Designing a minibinder against a putative pterin-4-alpha-carbinolamine dehydratase

The target is a bacterial protein annotated as a putative pterin-4-alpha-carbinolamine dehydratase. Its site is a mostly helical surface, which a 78-residue minibinder faces with its third and fourth helices.

Target sequence: MKPTKLNLQEIDLRMLELNTATDQSWQLQGDKLTATYKFSDFPQAFAFMTAVAIHAEKINHHPDWSNAYNKVSFSLSTHEIGGISNLDFVLAEEIRKLAEVFSCN

Starting binder: GDEELEEFFAEIDFDGEDEDDVEEFKEILREIWNHMEDPAIRRVLKAFLQRLKQVVKQNLKQALRVLRSLKKAIKFLD

Folding the sequences together gives this model.
Amino acid sequence: MKPTKLNLQEIDLRMLELNTATDQSWQLQGDKLTATYKFSDFPQAFAFMTAVAIHAEKINHHPDWSNAYNKVSFSLSTHEIGGISNLDFVLAEEIRKLAEVFSCN
Amino acid sequence: GDEELEEFFAEIDFDGEDEDDVEEFKEILREIWNHMEDPAIRRVLKAFLQRLKQVVKQNLKQALRVLRSLKKAIKFLD
Repeated sequence: MKPTKLNLQEIDLRMLELNTATDQSWQLQGDKLTATYKFSDFPQAFAFMTAVAIHAEKINHHPDWSNAYNKVSFSLSTHEIGGISNLDFVLAEEIRKLAEVFSCN
Repeated sequence: GDEELEEFFAEIDFDGEDEDDVEEFKEILREIWNHMEDPAIRRVLKAFLQRLKQVVKQNLKQALRVLRSLKKAIKFLD
């Protein structure tokens, strides 16, 4: 999948779809999509990161992220286009869905 | 391949653990490992296995809960 740079109107529309009634974790900070997810403990956070890493490898688009104990923070952008792309939203949407899997357990 | 996973199991001391829990742990890991044949994804799984080893040393039931969550997530990604 090739990255396509999004303008602000496109980003605003995709943000409305990305953030749901029960999960409004995602923000636009500068030219980055950011979110922080919190899990019950470090093993759950690490398993979540493993699932995200598997997806990132499948789509060949990887997050800039960090982990502190039970928290995982994301800062998504697409370097080669100098901004936020469709791939950043594809990845963010899957991250949200995966977080639900690990939060319910 | 399969040799790597069996080597991983051999590195873990399961003495004193519930046999049903040990069997479930191994079964889930085999399912995950065999489902993910891509070498790049298996490298990701190897990093997870190294962390999982520490969880098992502390609490096998916690490791099982983590594995059940990962299995569910992998099926969801399909």

The binder lies along the target from Asp41 to Lys58 and also reaches the stretch around Leu98 and Phe102. All structures and binding effects here are predictions from computer models, not measurements. Each step mutates the working design, the best so far, and is compared with it.

The first step is Ala40Val/Phe48Tyr, and predicted binding is much weaker. In helix 3, binder Ala40 only grazes target Glu57, while binder Phe48 rests on target Phe46, Ala47 and Thr50. The mutant has no reliable placement. Burying a hydroxyl may be costly, or the branched valine may disturb the helix; the pair cannot tell us which.

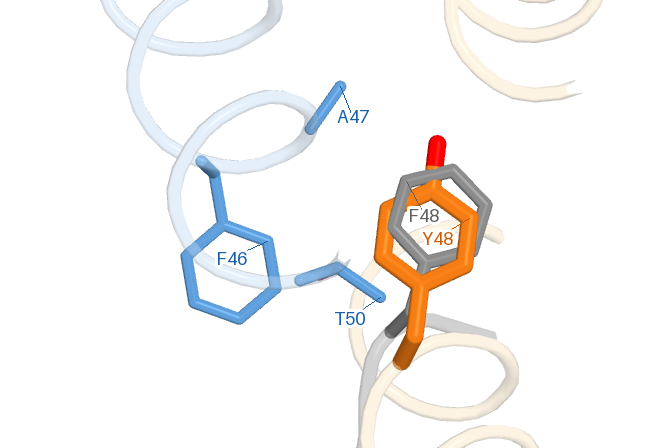
Phe48Tyr beside target Phe46, Ala47 and Thr50, with the old side chain gray, the new one orange and target residues blue. In every panel, a dashed line is a polar contact in that particular model; the text follows the consensus of the predictions, so the two can differ.

Arg51Ser/Phe76Trp is computed to be strongly unfavorable. Binder Arg51 lies against target Phe42 and Phe46, and Phe76, near the end of helix 4, against target Lys97. Serine is too short to cover those rings and tryptophan needs more room, so either could explain why no convincing complex emerges. The starting design stays.

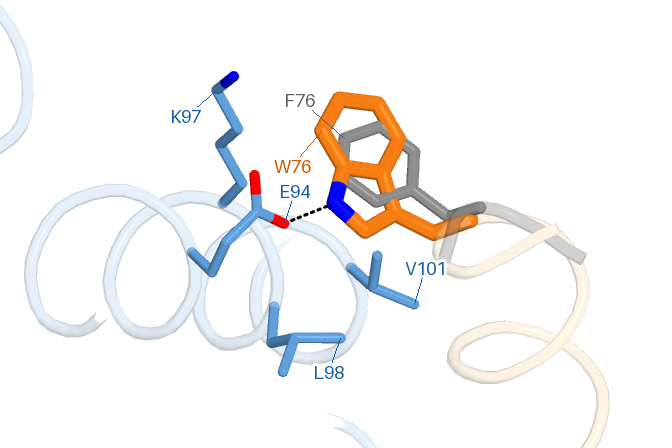
Phe76Trp with target Glu94, Lys97, Leu98 and Val101.

With Ala73Leu, predicted binding is stronger. In helix 4, the alanine touches only target Phe102, whereas leucine reaches Ala47, Phe48, Ala51, Leu98, Val101 and Phe102, apparently filling a hydrophobic hollow between target helices. The surrounding contacts shift too. Binder Val44 picks up target Glu57, Arg65 picks up Pro43, and Val66 picks up Phe46, while binder Phe48, Arg51 and Val55 lose target Ala47, Phe42 and Pro43, respectively. Leu73 joins the working design.

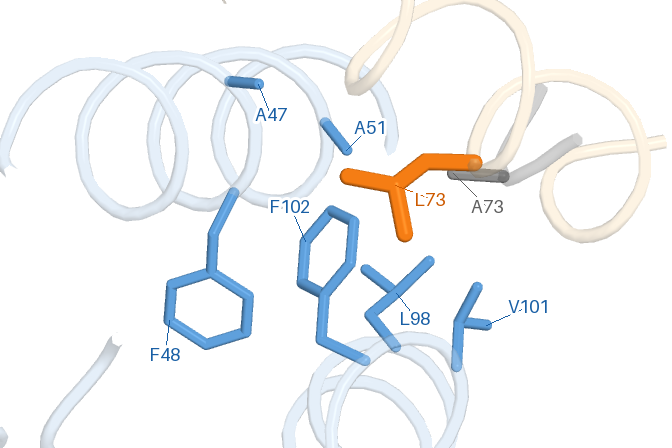
Ala73Leu among target Ala47, Phe48, Ala51, Leu98, Val101 and Phe102.

Next comes Arg51Gln, whose predicted effect is negative. Glutamine still meets target Phe46, but binder Leu73 loses target Ala47. Arginine's longer, positively charged side chain may suit the aromatic ring better, an idea that also fits the earlier pair containing serine. Arg51 stays.

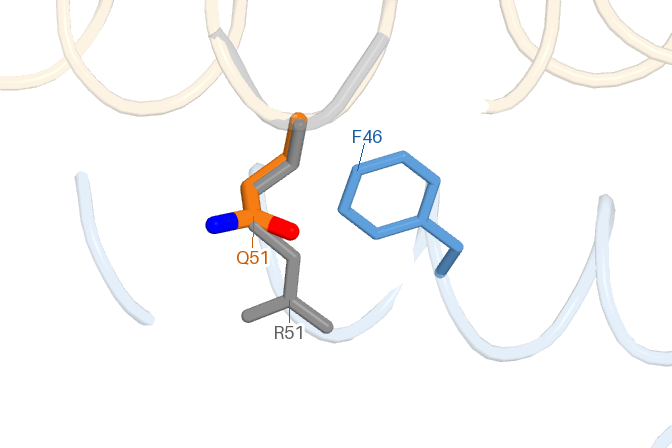
Arg51Gln next to target Phe46.

Arg65Leu/Phe76Leu leaves predicted binding about the same. Binder position 65 gives up a salt bridge to target Asp41 but remains against Pro43, and position 76 trades target Val101 for Leu98. Nonpolar packing may compensate for the lost charge pair, or the two mutations may offset each other. Neither is kept.

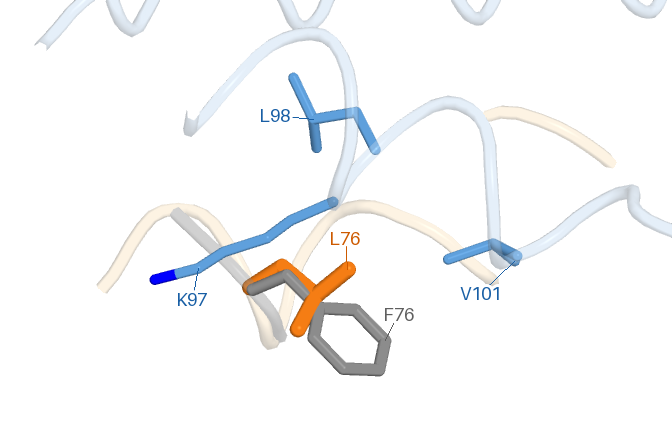
Phe76Leu with target Lys97, Leu98 and Val101.

For Leu45Glu/Phe48Arg, the predicted effect is strongly negative. Binder Leu45 only brushes target Ile54, and binder Phe48 covers target Phe46 and Thr50; after mutation the binder cannot be placed with confidence. Both changes put charge on a greasy face of helix 3, which could harm the interface or the binder's own fold.

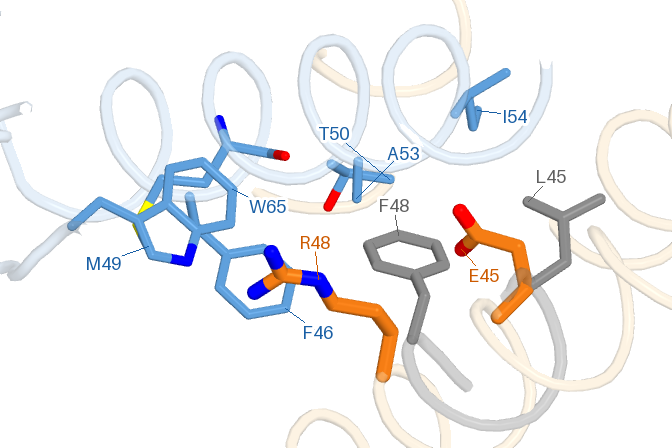
Phe48Arg and Leu45Glu facing target Phe46, Met49, Thr50, Ala53, Ile54 and Trp65.

Val44Gly/Leu45Ala makes predicted binding far weaker. Binder Val44 sits against target Ala53, Ile54 and Glu57, with Leu45 at the margin, and trimming both leaves no dependable pose. The pair removes hydrophobic bulk, and glycine tends to destabilize helices, so packing and folding may both suffer.

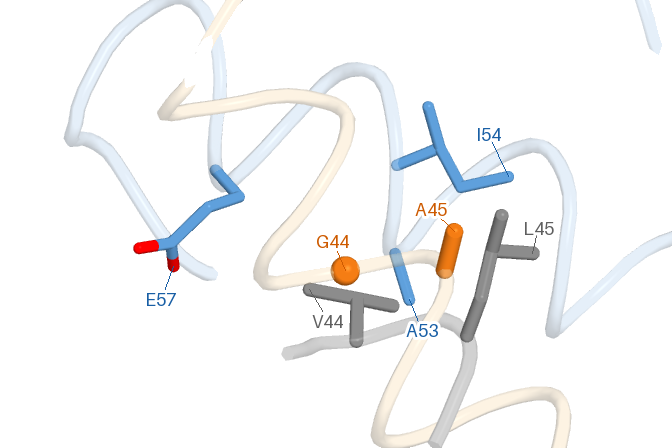
Val44Gly and Leu45Ala opposite target Ala53, Ile54 and Glu57.

Ser69Tyr/Asp78Gln is computed to be favorable. Binder Ser69 touches target Phe102, while tyrosine extends across Pro43, Gln44 and Ala47 as well. The terminal residue 78 stays at the fringe of target Lys58, and binder Ala40 now settles against target Glu57. The ring's wider coverage is a plausible explanation, though the mutations are not tested separately. Both carry forward.

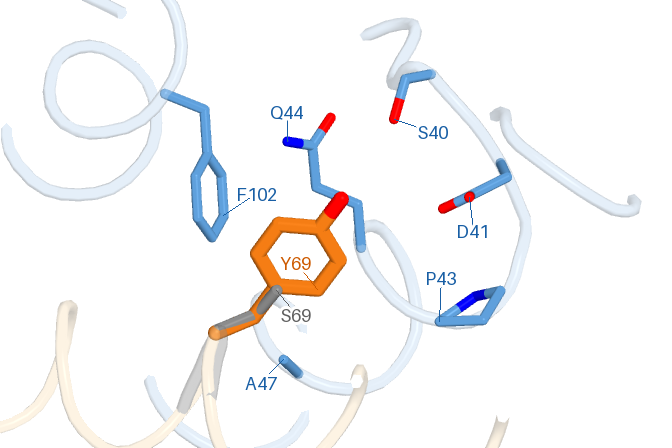
Ser69Tyr with target Ser40, Asp41, Pro43, Gln44, Ala47 and Phe102.

Predicted binding is weaker with Glu37Val/Arg65Ser. Binder loop position 37 has no persistent target contact in either form. Serine at 65 keeps target Pro43 but loses the salt bridge to Asp41. Since the pair containing Leu65 tolerates that loss, side-chain bulk may matter as well as charge, although an indirect effect of Val37 remains possible. The working design stands.

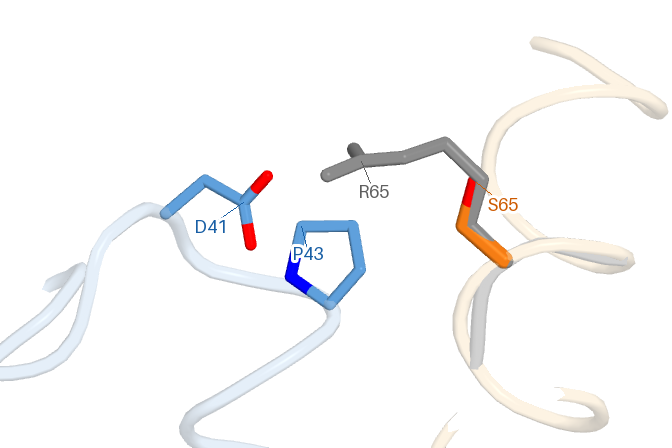
Arg65Ser beside target Asp41 and Pro43.

Leu70Gln is computed to be very unfavorable. Binder Leu70 lies on target Thr50 and Ala51, in the middle of the interface, and with glutamine the model finds no trustworthy arrangement. The side chains are similar in size, so the likely problem is burying a polar amide without good hydrogen-bond partners.

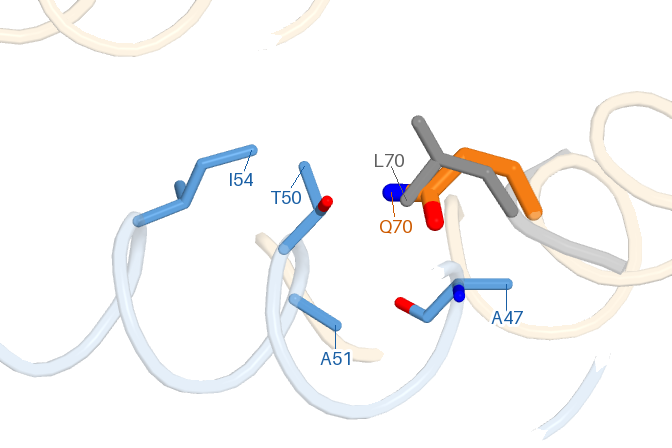
Leu70Gln facing target Ala47, Thr50, Ala51 and Ile54.

The predicted effect of Val55Ile/Phe76Leu is roughly neutral. Binder position 55 touches target Phe46 with either side chain, and Leu76 adds target Leu98 while retaining Val101. These conservative swaps seem to supply equivalent hydrophobic surface, and neither is adopted.

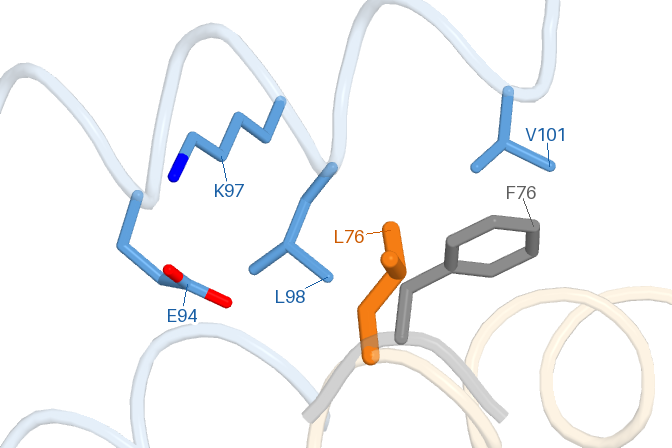
Phe76Leu with target Glu94, Lys97, Leu98 and Val101.

Tyr69Phe also leaves predicted binding essentially unchanged. Phenylalanine covers the same target residues, Pro43, Gln44, Ala47 and Phe102, suggesting that the ring does the packing and the hydroxyl adds little. Tyr69 remains.

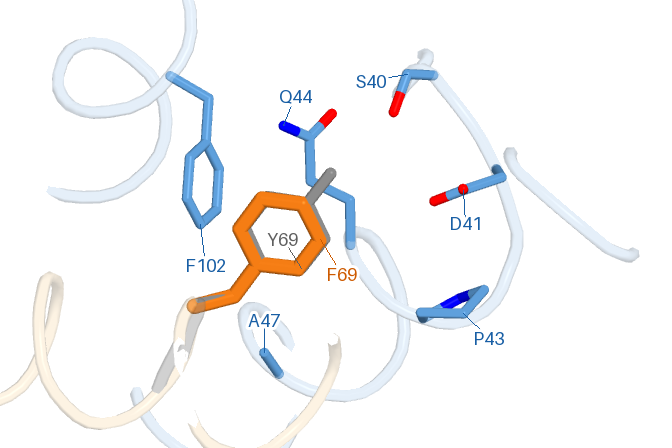
Tyr69Phe with target Ser40, Asp41, Pro43, Gln44, Ala47 and Phe102.

Gln78Ala is computed to be about neutral. Glutamine only skims target Lys58, while alanine hydrogen-bonds to it through the backbone, which needs no particular side chain. Gln78 is retained, though its amide appears dispensable, consistent with the ring at 69 driving their joint predicted gain.

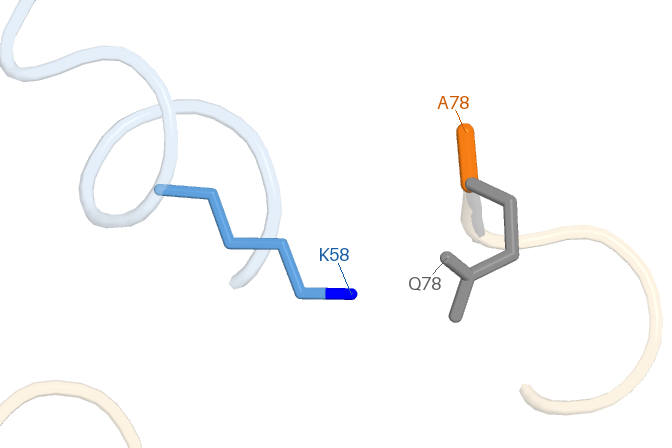
Gln78Ala near target Lys58.

With Phe48Met in the binder, predicted binding is much weaker. Methionine still touches target Phe46 and Thr50, and binder Leu73 loses the target's own Phe48, but these contacts hardly explain so large a drop. A rigid, flat, nonpolar ring may fit here in a way a flexible chain cannot. The earlier pairs containing tyrosine and arginine agree with that reading, and phenylalanine stays.

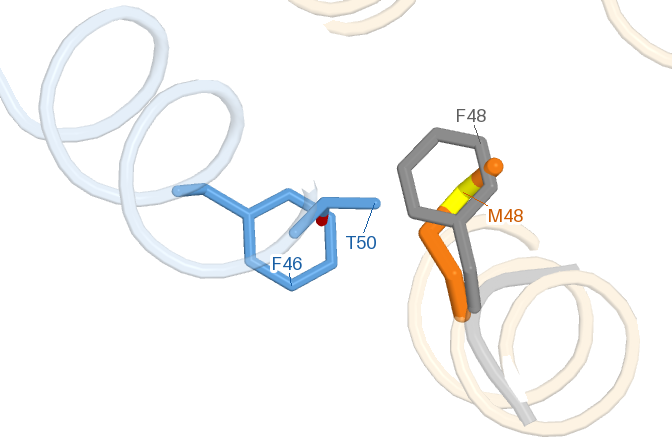
Phe48Met against target Phe46 and Thr50.

Leu52Lys/Leu70Ser has a large negative predicted effect. Binder Leu52 is only just within reach of target Phe46, Leu70 covers target Thr50 and Ala51, and the mutant has no well-defined pose. Serine repeats the polar substitution at 70 and removes bulk too, though lysine at 52 could also disrupt the binder's packing.

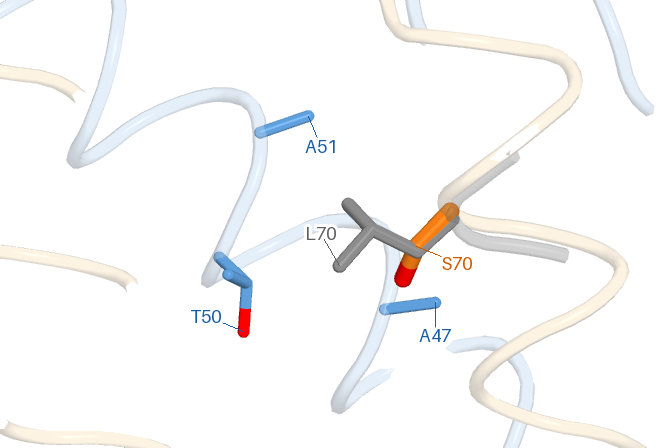
Leu70Ser, with the variant laid onto the earlier design's pose, beside target Ala47, Thr50 and Ala51.

For Met36Phe/Lys61Gln, the predicted effect is positive. Binder position 36, in the loop before helix 3, rests on target Ile54 both before and after, and position 61 makes no lasting target contact in either form. The contacts therefore leave the gain unexplained: the ring may fit better, or removing a charge may help indirectly. Both mutations enter the working design.

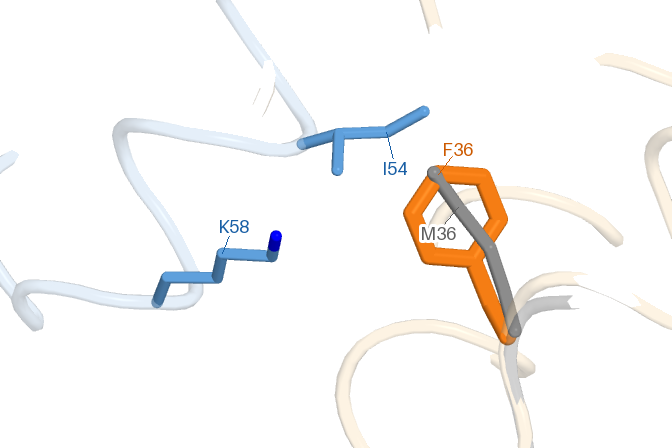
Met36Phe with target Ile54 and Lys58.

Val66Thr makes little difference to predicted binding. Threonine keeps binder Val66's contacts with target Pro43 and Phe46 and adds Ala47. Its similar branched shape probably preserves the fit, and the hydroxyl seems tolerated. Val66 stays.

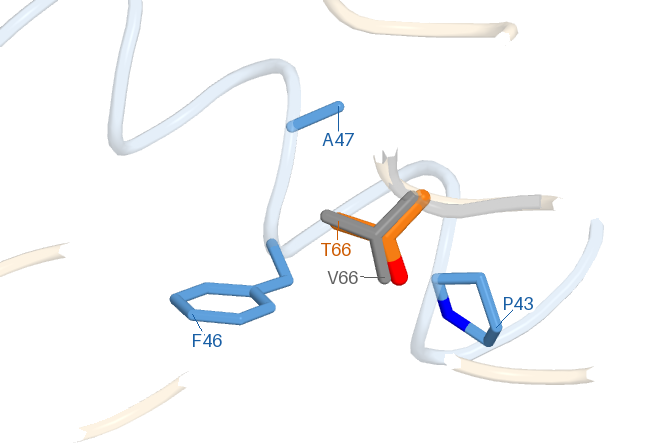
Val66Thr beside target Pro43, Phe46 and Ala47.

The best design overall carries Met36Phe/Lys61Gln/Ser69Tyr/Ala73Leu/Asp78Gln. Its predicted binding is far stronger than that of the start, and its interface is modelled with confidence.

Final binder: GDEELEEFFAEIDFDGEDEDDVEEFKEILREIWNHFEDPAIRRVLKAFLQRLKQVVKQNLQQALRVLRYLKKLIKFLQ

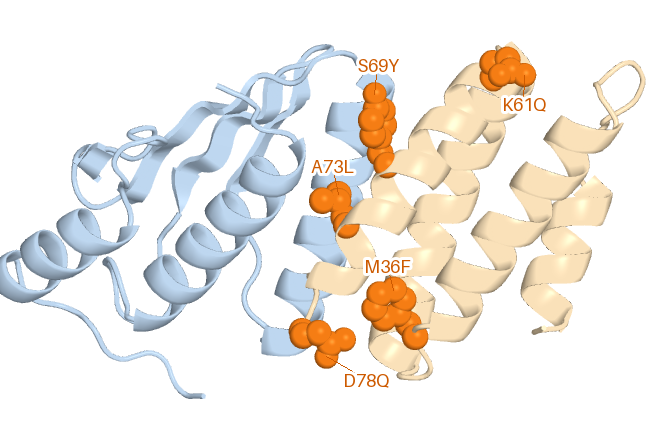
The final complex, with the target pale blue, the binder pale orange and side chains that differ from the start as orange spheres.

The predictions favor a continuous hydrophobic face on this target. The clearest preferences in the binder are phenylalanine at 48 against target Phe46 and Thr50, leucine at 70 over Thr50 and Ala51, and leucine at 73 in the hollow beside Leu98, Val101 and Phe102. Arginine is preferred to glutamine at 51, next to target Phe46. Evidence from paired mutations also supports an aromatic ring at 69 spanning target Pro43 to Phe102, hydrophobic bulk at 44 and 45 near Ile54, and arginine or leucine at 65 over Pro43. Binder Phe36, Ile41 and Leu77 complete the packing around target Ile54.

The models allow some freedom at binder positions 55, 66, 76 and 78, at least for the modest changes found neutral here. They argue against polar residues at 70, replacing the ring at 48, and stripping or charging the nonpolar face of helix 3.